# Substitutions in a minibinder for a Candidatus Binatus endonuclease domain protein

A tryptophan, bulky and aromatic, stands out on a strand of this binding site, among greasy and charged neighbors. The target is an endonuclease domain-containing protein from Candidatus Binatus sp., possibly just one domain of it. Every structure and binding effect here is computed, not measured.

Target sequence: MPSSESSHETARKLRRQQTAAEQILWRHLRGRRICNAKFRRQFPIGPYFTDFCSIERRVIVELDGSQHADHSGDDEVRTSYLISRGYLVLRFWNDQVLKSADAVLAGIEKVLSLDSSES

Starting binder: EEFAEEIMRRFERRAEGKSPSEQIELVLEFMLLLRNELRRMQSSPKAGSRRSKRKKKQIYRLQRRFWRMLKRLMRKLQ

This is the structural model for those sequences.
């Protein structure tokens, strides 16, 4: 089987992995299940769509692909914008969610627990 | 000394000898601290000052450093 022909298959595989990671996180974030925080999926902030956003808690959770070693300056500009809007941005690799969802969810819960005790 | 250097000094002192799991929690604590500091600065009468703008840039850089640490530490839990 020729491996070089599968660029569309590679793209579809990466999209399936991202979709799966998003579904795992959403199952646990929805319905105020973690620290009573309301999260929304694909929520716009300025010109950017965020993967998961809790507006009142000022927390954004972002899922990144794990394959690129270098990033464009667009990622830096996007992130600086979200931070300037007062959001904490937590970023995880898709494969970390797929392999260690409990650790990722525990991290999100820790942030929300600490934040709820802050004035 | 710079705000960023002070924050990193505090982090390194508290992180000494801790497990990867404990360091993850500390990273998250510091990231939240930085988010709260930025929000405090933006509601201050001194928002927009030259000193405030410099500190904001340091906060952005620190958050990036903590993201990288978080991702590395999470990998060690595998």
């Amino acid at each position: 089987m020729p491996s070089s022909e599968s660029s569309h298959e590679t793209a579809r595989k990466l999209r399936r992995q991202q979709t799966a990671a998003e579904q795992i996180l959403w199952r646990h974030l929805r319905g105020r299940r973690i620290c009573n925080a309301k999260f929304r999926r694909q929520f716009p902030i300025g010109p950017y769509f965020t993967d998961f956003c809790s507006i009142e808690r000022r927390v954004i959770v972002e899922l990144d692909g794990s394959q690129h070693a270098d990033h464009s300056g667009d990622d830096e500009v996007r992130t600086s914008y979200l931070i300037s809007r007062g959001y904490l941005v937590l970023r995880f690799w898709n494969d970390q969610v797929l392999k260690s969802a409990d650790a990722v969810l525990a991290g999100i819960e820790k942030v929300l627990s600490l934040d709820s005790s802050e004035s | 000394e710079e705000f960023a250097e002070e924050i990193m000094r505090r982090f390194e002192r508290r992180a000494e000898g801790k497990s990867p799991s404990e360091q993850i929690e500390l990273v998250l604590e510091f990231m939240l601290l930085l988010r709260n500091e930025l929000r405090r600065m933006q509601s201050s009468p001194k928002a927009g000052s030259r000193r405030s703008k410099r500190k904001k840039k340091q906060i952005y850089r620190l958050q990036r450093r903590f993201w990288r640490m978080l991702k590395r530490l999470m990998r060690k839990l595998q």

The 78-residue binder faces the target with its second and third helices. Each variant alters the parent sequence, meaning the best binder so far.

## Variant 1: p.Gln42Arg

Problem: Binder Gln42, on the second helix, hydrogen-bonds to the backbone of target Ser84. With p.Gln42Arg, is binding tightened or loosened?

Solution: Greatly loosened, by the look of the prediction. The arginine only grazes target Ser84, Arg85 and Gly86, and the hydrogen bond disappears. A longer, positive side chain probably fits poorly beside the target's own arginine.

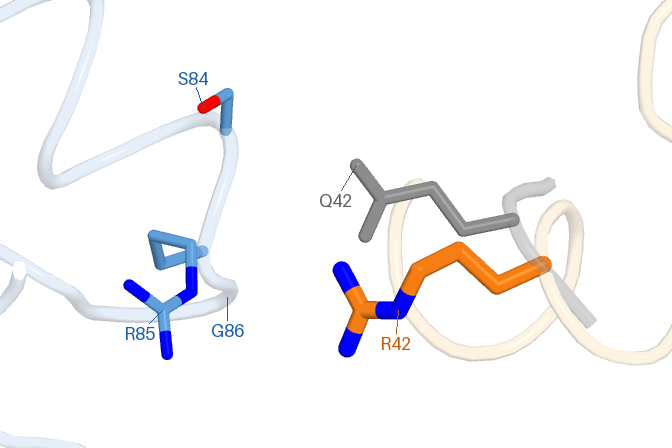
Position 42 in p.Gln42Arg, with the old side chain gray, the new one orange, and target Ser84, Arg85 and Gly86 blue. Here and below, any dashes link polar atoms that lie close in one sampled model; the discussion ignores those that don't recur across predictions.

## Variant 2: p.Arg35Gln and p.Arg39Lys

Problem: On the second helix, binder Arg35 hydrogen-bonds to the backbone of target Arg57 and Arg58, lies against Gly86, Tyr87 and Leu88, and forms a salt bridge with Asp115. Binder Arg39 sits near the like-charged target Arg58. Rate p.Arg35Gln with p.Arg39Lys: helps, hurts, or neutral?

Solution: Hurts badly, in the prediction. The binder finds no reliable placement. Removing both arginines may leave nothing suited to this patch of backbone and acid, though neither substitution is isolated.

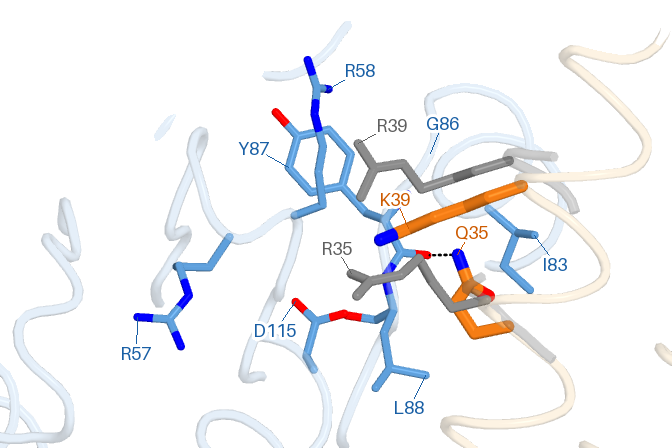
Close-up of p.Arg35Gln and p.Arg39Lys near target Arg57, Arg58, Leu88 and Asp115.

## Variant 3: p.Lys71Glu

Problem: Binder Lys71, on the third helix, pairs with target Asp64, rests against Trp93 and the like-charged Arg91, and bonds through its backbone to Gln96. Is p.Lys71Glu worth making?

Solution: Probably not; binding is predicted to fall. Glutamate touches and hydrogen-bonds to target Trp93, but the salt bridge is gone. Pairing with target Asp64 seems to matter more than relieving repulsion from Arg91.

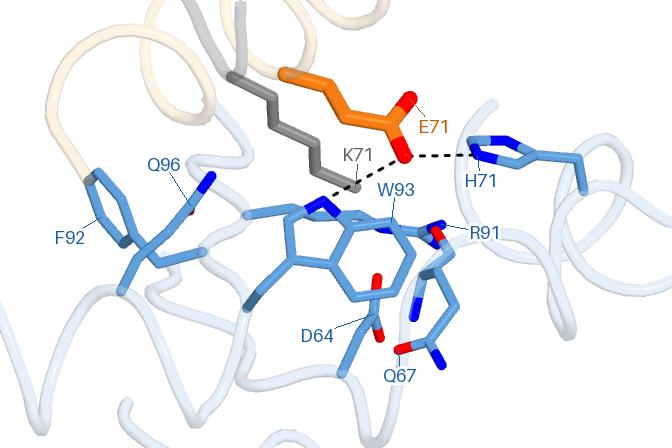
Close-up of p.Lys71Glu with target Asp64, Arg91, Trp93 and Gln96.

## Variant 4: p.Leu38Val and p.Tyr60Asn

Problem: Binder Leu38 and Tyr60, from the second and third helices, both lean on target Ile83, and Tyr60 also meets Ser84. True or false: p.Leu38Val with p.Tyr60Asn would outperform the parent sequence in binding.

Solution: True, it is predicted to outperform it. Binder Val38 keeps the Ile83 contact, while Asn60 hydrogen-bonds to target Ser80. Smaller side chains may let this target helix settle closer, but the credit cannot be divided. Both substitutions enter the parent sequence.

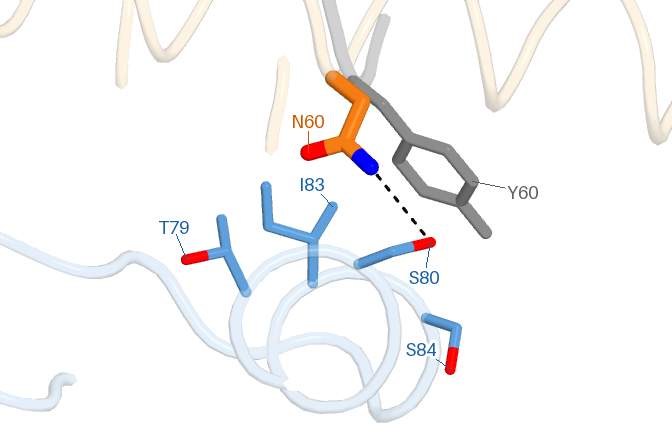
Close-up of p.Tyr60Asn with target Thr79, Ser80, Ile83 and Ser84.

## Variant 5: p.Arg35Tyr and p.Leu77Tyr

Problem: Binder Arg35 links the backbone of target Arg57 and Arg58 to Asp115, while binder Leu77, late in the third helix, skims target Ala103. Do p.Arg35Tyr and p.Leu77Tyr make this a better binder?

Solution: No, a much worse one is predicted, with no dependable docking arrangement. Either rigid ring could crowd the interface, and tyrosine cannot form a salt bridge.

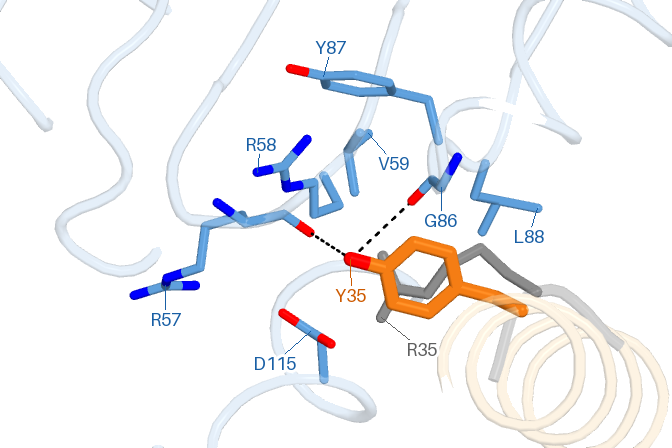
Close-up of p.Arg35Tyr with target Arg57, Arg58, Leu88 and Asp115.

## Variant 6: p.Arg35Lys and p.Gln63Arg

Problem: Binder Arg35 pairs with target Asp115 and bonds to nearby backbone; binder Gln63, on the third helix, rests on target Ile83. Is the effect of p.Arg35Lys with p.Gln63Arg on affinity positive, negative, or null?

Solution: Strongly negative, as computed. The complex has no trustworthy geometry. Lysine keeps the charge but lacks arginine's broad hydrogen-bonding head, and a new charge may suit the greasy Ile83 poorly. Either could be responsible.

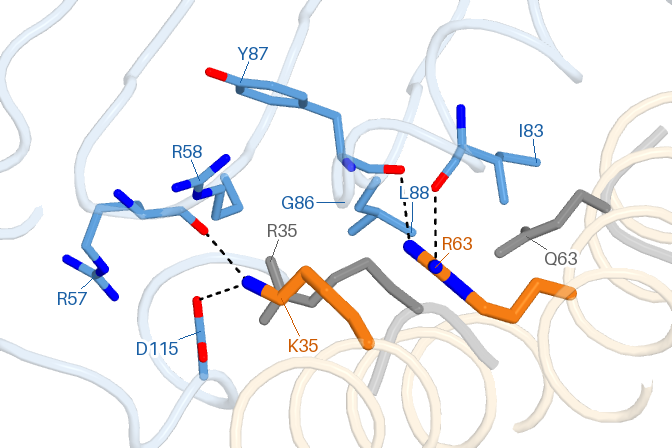
Close-up of p.Arg35Lys and p.Gln63Arg with target Arg58, Ile83, Leu88 and Asp115.

## Variant 7: p.Val38Lys and p.Leu70Arg

Problem: Binder Val38 touches target Ile83, and binder Leu70, on the third helix, covers target Phe92. With p.Val38Lys and p.Leu70Arg, is binding tightened or loosened?

Solution: Sharply loosened, judging by the prediction, which leaves the binder's position uncertain. Both substitutions bring charge to hydrophobic contacts, where shedding water is probably costly. Their separate effects are unknown.

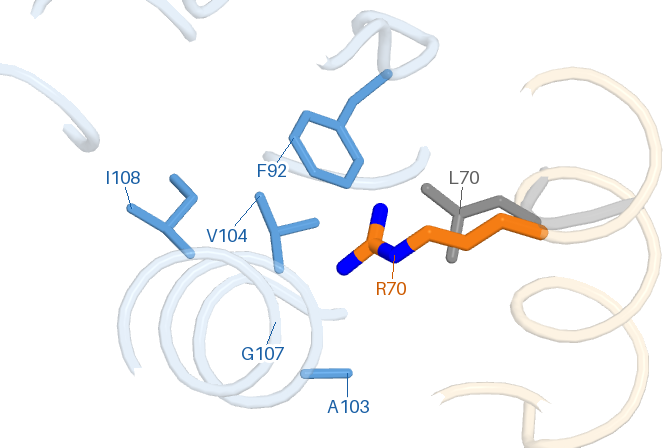
Close-up of p.Leu70Arg, laid onto the parent sequence's pose, with target Phe92, Ala103, Val104 and Ile108.

## Variant 8: p.Trp67Thr

Problem: Binder Trp67, on the third helix, spreads over target Thr79, Val89 and Arg91 and hydrogen-bonds to the Val89 backbone. Rate p.Trp67Thr: helps, hurts, or neutral?

Solution: Helps, according to the prediction. Threonine retains only the Arg91 contact, and binder Asn60 loses its hydrogen bond to target Ser80. The contacts do not explain the gain; perhaps the large ring hinders seating against the strand. Thr67 joins the parent sequence.

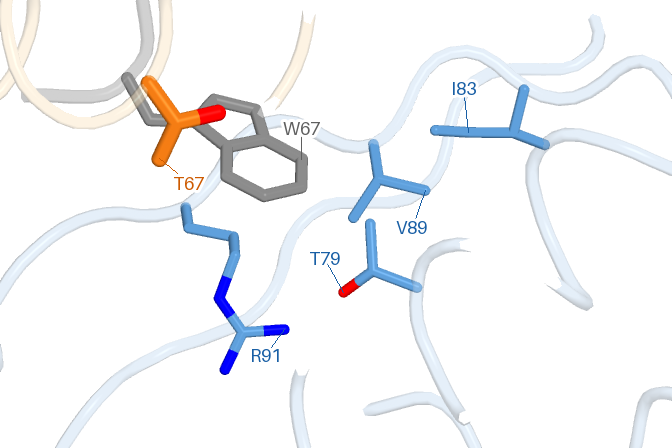
Close-up of p.Trp67Thr with target Thr79, Ile83, Val89 and Arg91.

## Variant 9: p.Leu77Ala

Problem: Binder Leu77 just brushes target Ala103. Is p.Leu77Ala worth making?

Solution: Not for binding; little change is expected. Alanine makes no lasting target contact, and binder Asn60 regains its bond to target Ser80. The leucine probably contributes little, though it stays in the parent sequence.

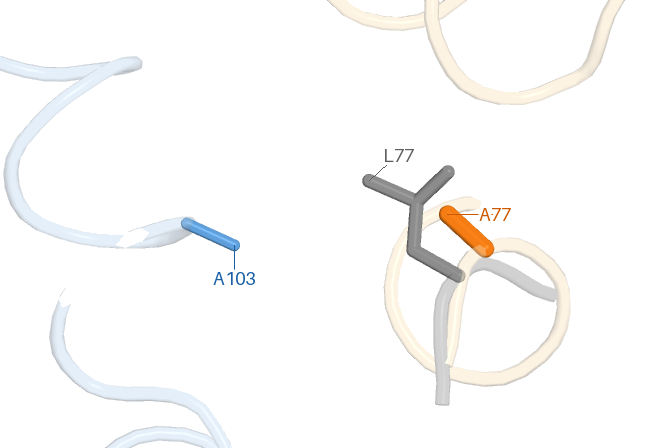
Close-up of p.Leu77Ala beside target Ala103.

## Variant 10: p.Lys71Ser and p.Arg75Leu

Problem: Binder Lys71 pairs with target Asp64 and lies along Arg91, Phe92 and Trp93. One turn later, binder Arg75 pairs with target Asp95. True or false: p.Lys71Ser with p.Arg75Leu would outperform the parent sequence.

Solution: False, it is predicted to underperform. Binder Ser71 hydrogen-bonds to the backbone of target Arg91, and binder Leu75 meets target Trp93 and Gln96. These contacts apparently cannot replace the lost salt bridges, which agrees with p.Lys71Glu.

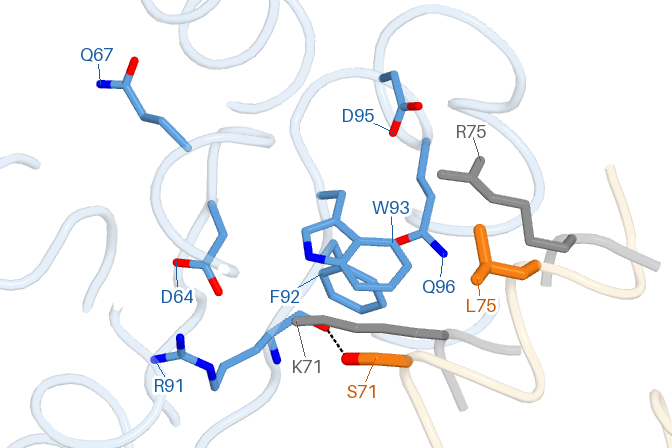
Close-up of p.Lys71Ser and p.Arg75Leu with target Asp64, Arg91, Trp93, Asp95 and Gln96.

## Variant 11: p.Arg35Thr

Problem: Binder Arg35 still reaches the backbone of target Arg57 and Arg58, along with Leu88 and Asp115. Does p.Arg35Thr make this a better binder?

Solution: No, it is predicted to be about the same, so Arg35 stays. Threonine touches target Leu88, while binder Arg39 takes over the Asp115 salt bridge and bonds to the backbone of target Arg58 and Gly86. The neighboring arginine seems to compensate, so the earlier losses cannot simply be blamed on removing Arg35.

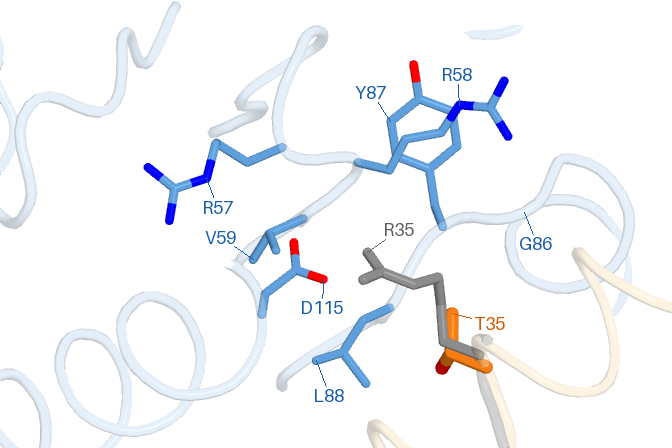
Close-up of p.Arg35Thr with target Arg58, Gly86, Leu88 and Asp115.

## Variant 12: p.Met31Leu and p.Arg35Val

Problem: Binder Met31, on the second helix, lies across target Leu88 and Leu90, beside the Arg35 network around target Arg58 and Asp115. Is the effect of p.Met31Leu with p.Arg35Val on affinity positive, negative, or null?

Solution: Negative, in the model. Binder Val35 touches target Gly86, Tyr87 and Leu88, and binder Arg39 again steps in. However, binder Leu31 hardly reaches the target leucines, and binder Leu32 and Glu29 lose target Leu88 and Leu114, respectively. Looser hydrophobic packing is a plausible cause, though neither substitution is tested alone.

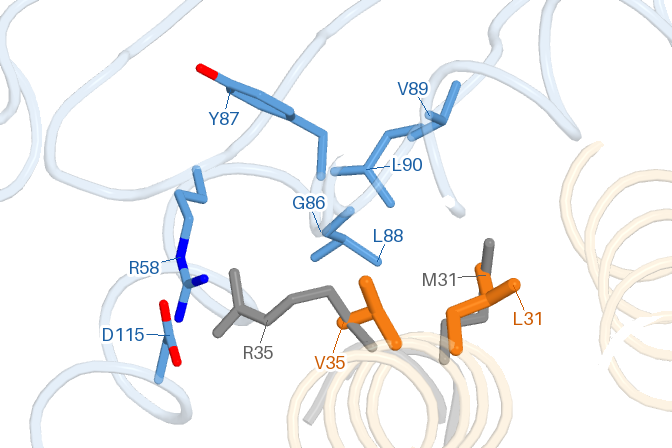
Close-up of p.Met31Leu and p.Arg35Val with target Gly86, Leu88, Leu90 and Asp115.

## Variant 13: p.Glu29Tyr

Problem: Binder Glu29, on the second helix, rests against target Leu114. With p.Glu29Tyr, is binding tightened or loosened?

Solution: Seemingly neither, in the prediction. Tyrosine keeps that contact, while binder Leu32 slips off target Leu88. Either side chain probably offers enough nonpolar surface for Leu114. Glu29 stays.

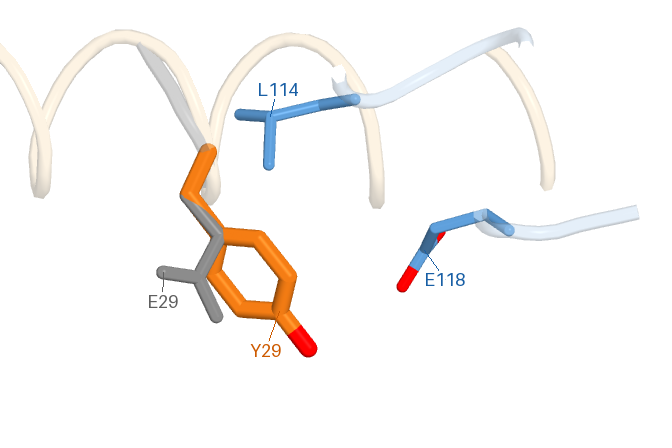
Close-up of p.Glu29Tyr with target Leu114 and Glu118.

## Variant 14: p.Arg64Thr

Problem: Binder Arg64, on the third helix, forms a salt bridge with target Glu76. Rate p.Arg64Thr: helps, hurts, or neutral?

Solution: Neutral, as modelled. Threonine has no persistent target contact, and binder Asn60 recovers its bond to target Ser80. Water may compete for this salt bridge, leaving it little net value. The parent sequence keeps Arg64.

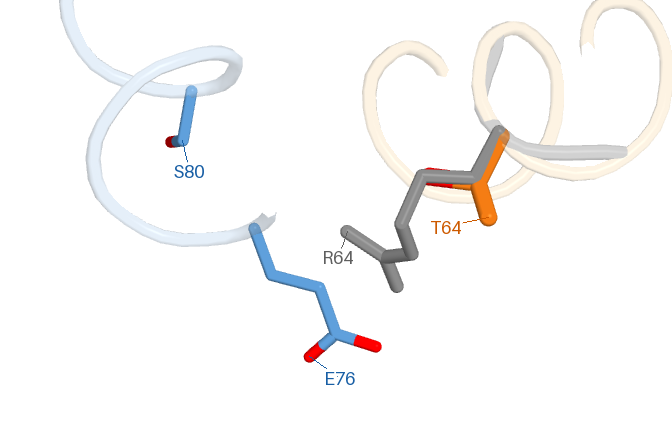
Close-up of p.Arg64Thr with target Glu76 and Ser80.

## Variant 15: p.Leu32Lys and p.Arg64Lys

Problem: Binder Leu32, on the second helix, nestles among target Leu88, Leu114 and Asp115, while binder Arg64 pairs with target Glu76. Are p.Leu32Lys and p.Arg64Lys worth making?

Solution: Probably not; binding is predicted to fall steeply, and no convincing bound arrangement emerges. Since position 64 tolerates threonine, the likelier cause is a charge forced between the target leucines, although p.Leu32Lys is not tested alone.

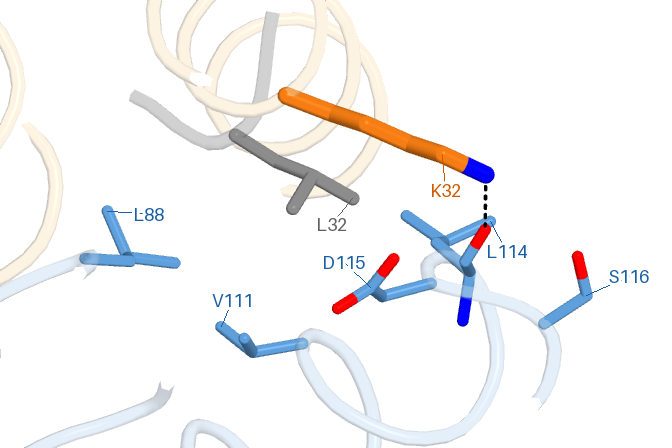
Close-up of p.Leu32Lys with target Leu88, Val111, Leu114 and Asp115.

## Variant 16: p.Met74Ile

Problem: Binder Met74, on the third helix, contacts target Phe92 and Ala103. True or false: p.Met74Ile would outperform the parent sequence.

Solution: False, the two are predicted to roughly tie. Isoleucine keeps target Phe92 and trades Ala103 for Gln96, suggesting that either hydrophobic shape serves. Met74 stays.

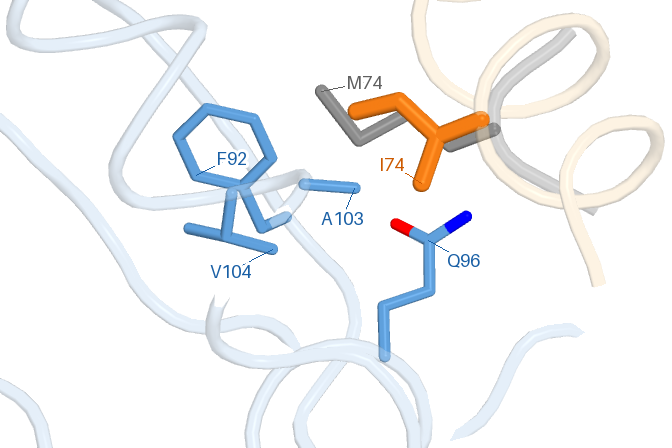
Close-up of p.Met74Ile with target Phe92, Gln96, Ala103 and Val104.

## Variant 17: p.Asn60Leu

Problem: Binder Asn60 sits against target Ser80. Does p.Asn60Leu make this a better binder?

Solution: No, predicted binding is essentially unchanged. Leucine touches target Ser80 and Ile83. Its side chain cannot hydrogen-bond, so moderate size may matter more here than polarity. Asn60 stays.

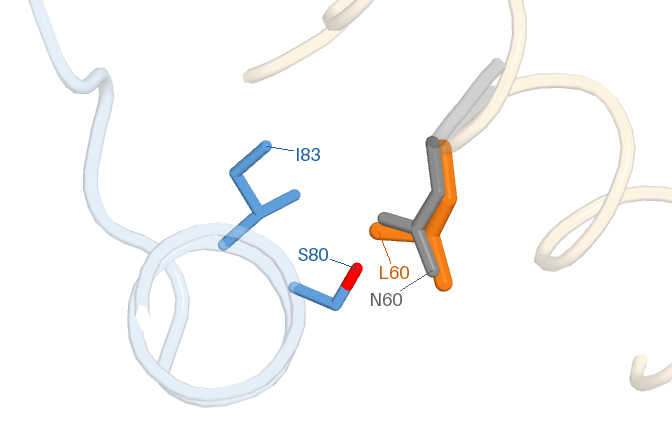
Close-up of p.Asn60Leu with target Ser80 and Ile83.

## The resulting binder

The best design overall is variant 8, carrying p.Leu38Val, p.Tyr60Asn and p.Trp67Thr. It is predicted to bind far better than the starting binder, with a confidently modelled interface.

Final sequence: EEFAEEIMRRFERRAEGKSPSEQIELVLEFMLLLRNEVRRMQSSPKAGSRRSKRKKKQINRLQRRFTRMLKRLMRKLQ

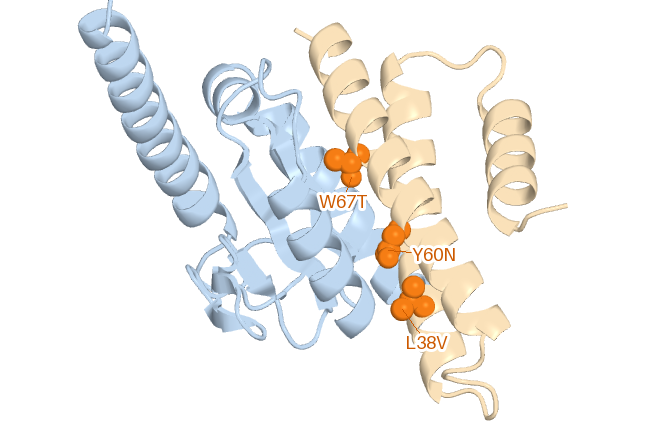
The whole final complex, with the target pale blue, the binder pale orange, and side chains that differ from the start as orange spheres.

## What this target wants

The predictions favor a hydrophobic core: binder Leu28, Met31 and Leu32 against target Leu88, Leu90, Val111 and Leu114, and binder Leu70 with methionine or isoleucine at 74 against target Phe92.

Around that core, they favor an arginine at binder position 35 or 39 that reaches target Asp115 and the Arg58 backbone, Gln42 at the backbone of target Ser84, and Lys71 opposite target Asp64. Binder Arg75, paired with target Asp95, may also help. Smaller side chains are favored at binder position 67 and at 38 and 60 taken together, while positions 29, 64 and 77 each tolerate the single substitution tried.

The predictions argue against arginine at binder position 42 and an acid at 71. From paired substitutions, they also caution against charge at 32, 38 or 70, and against replacing both Arg35 and Arg39.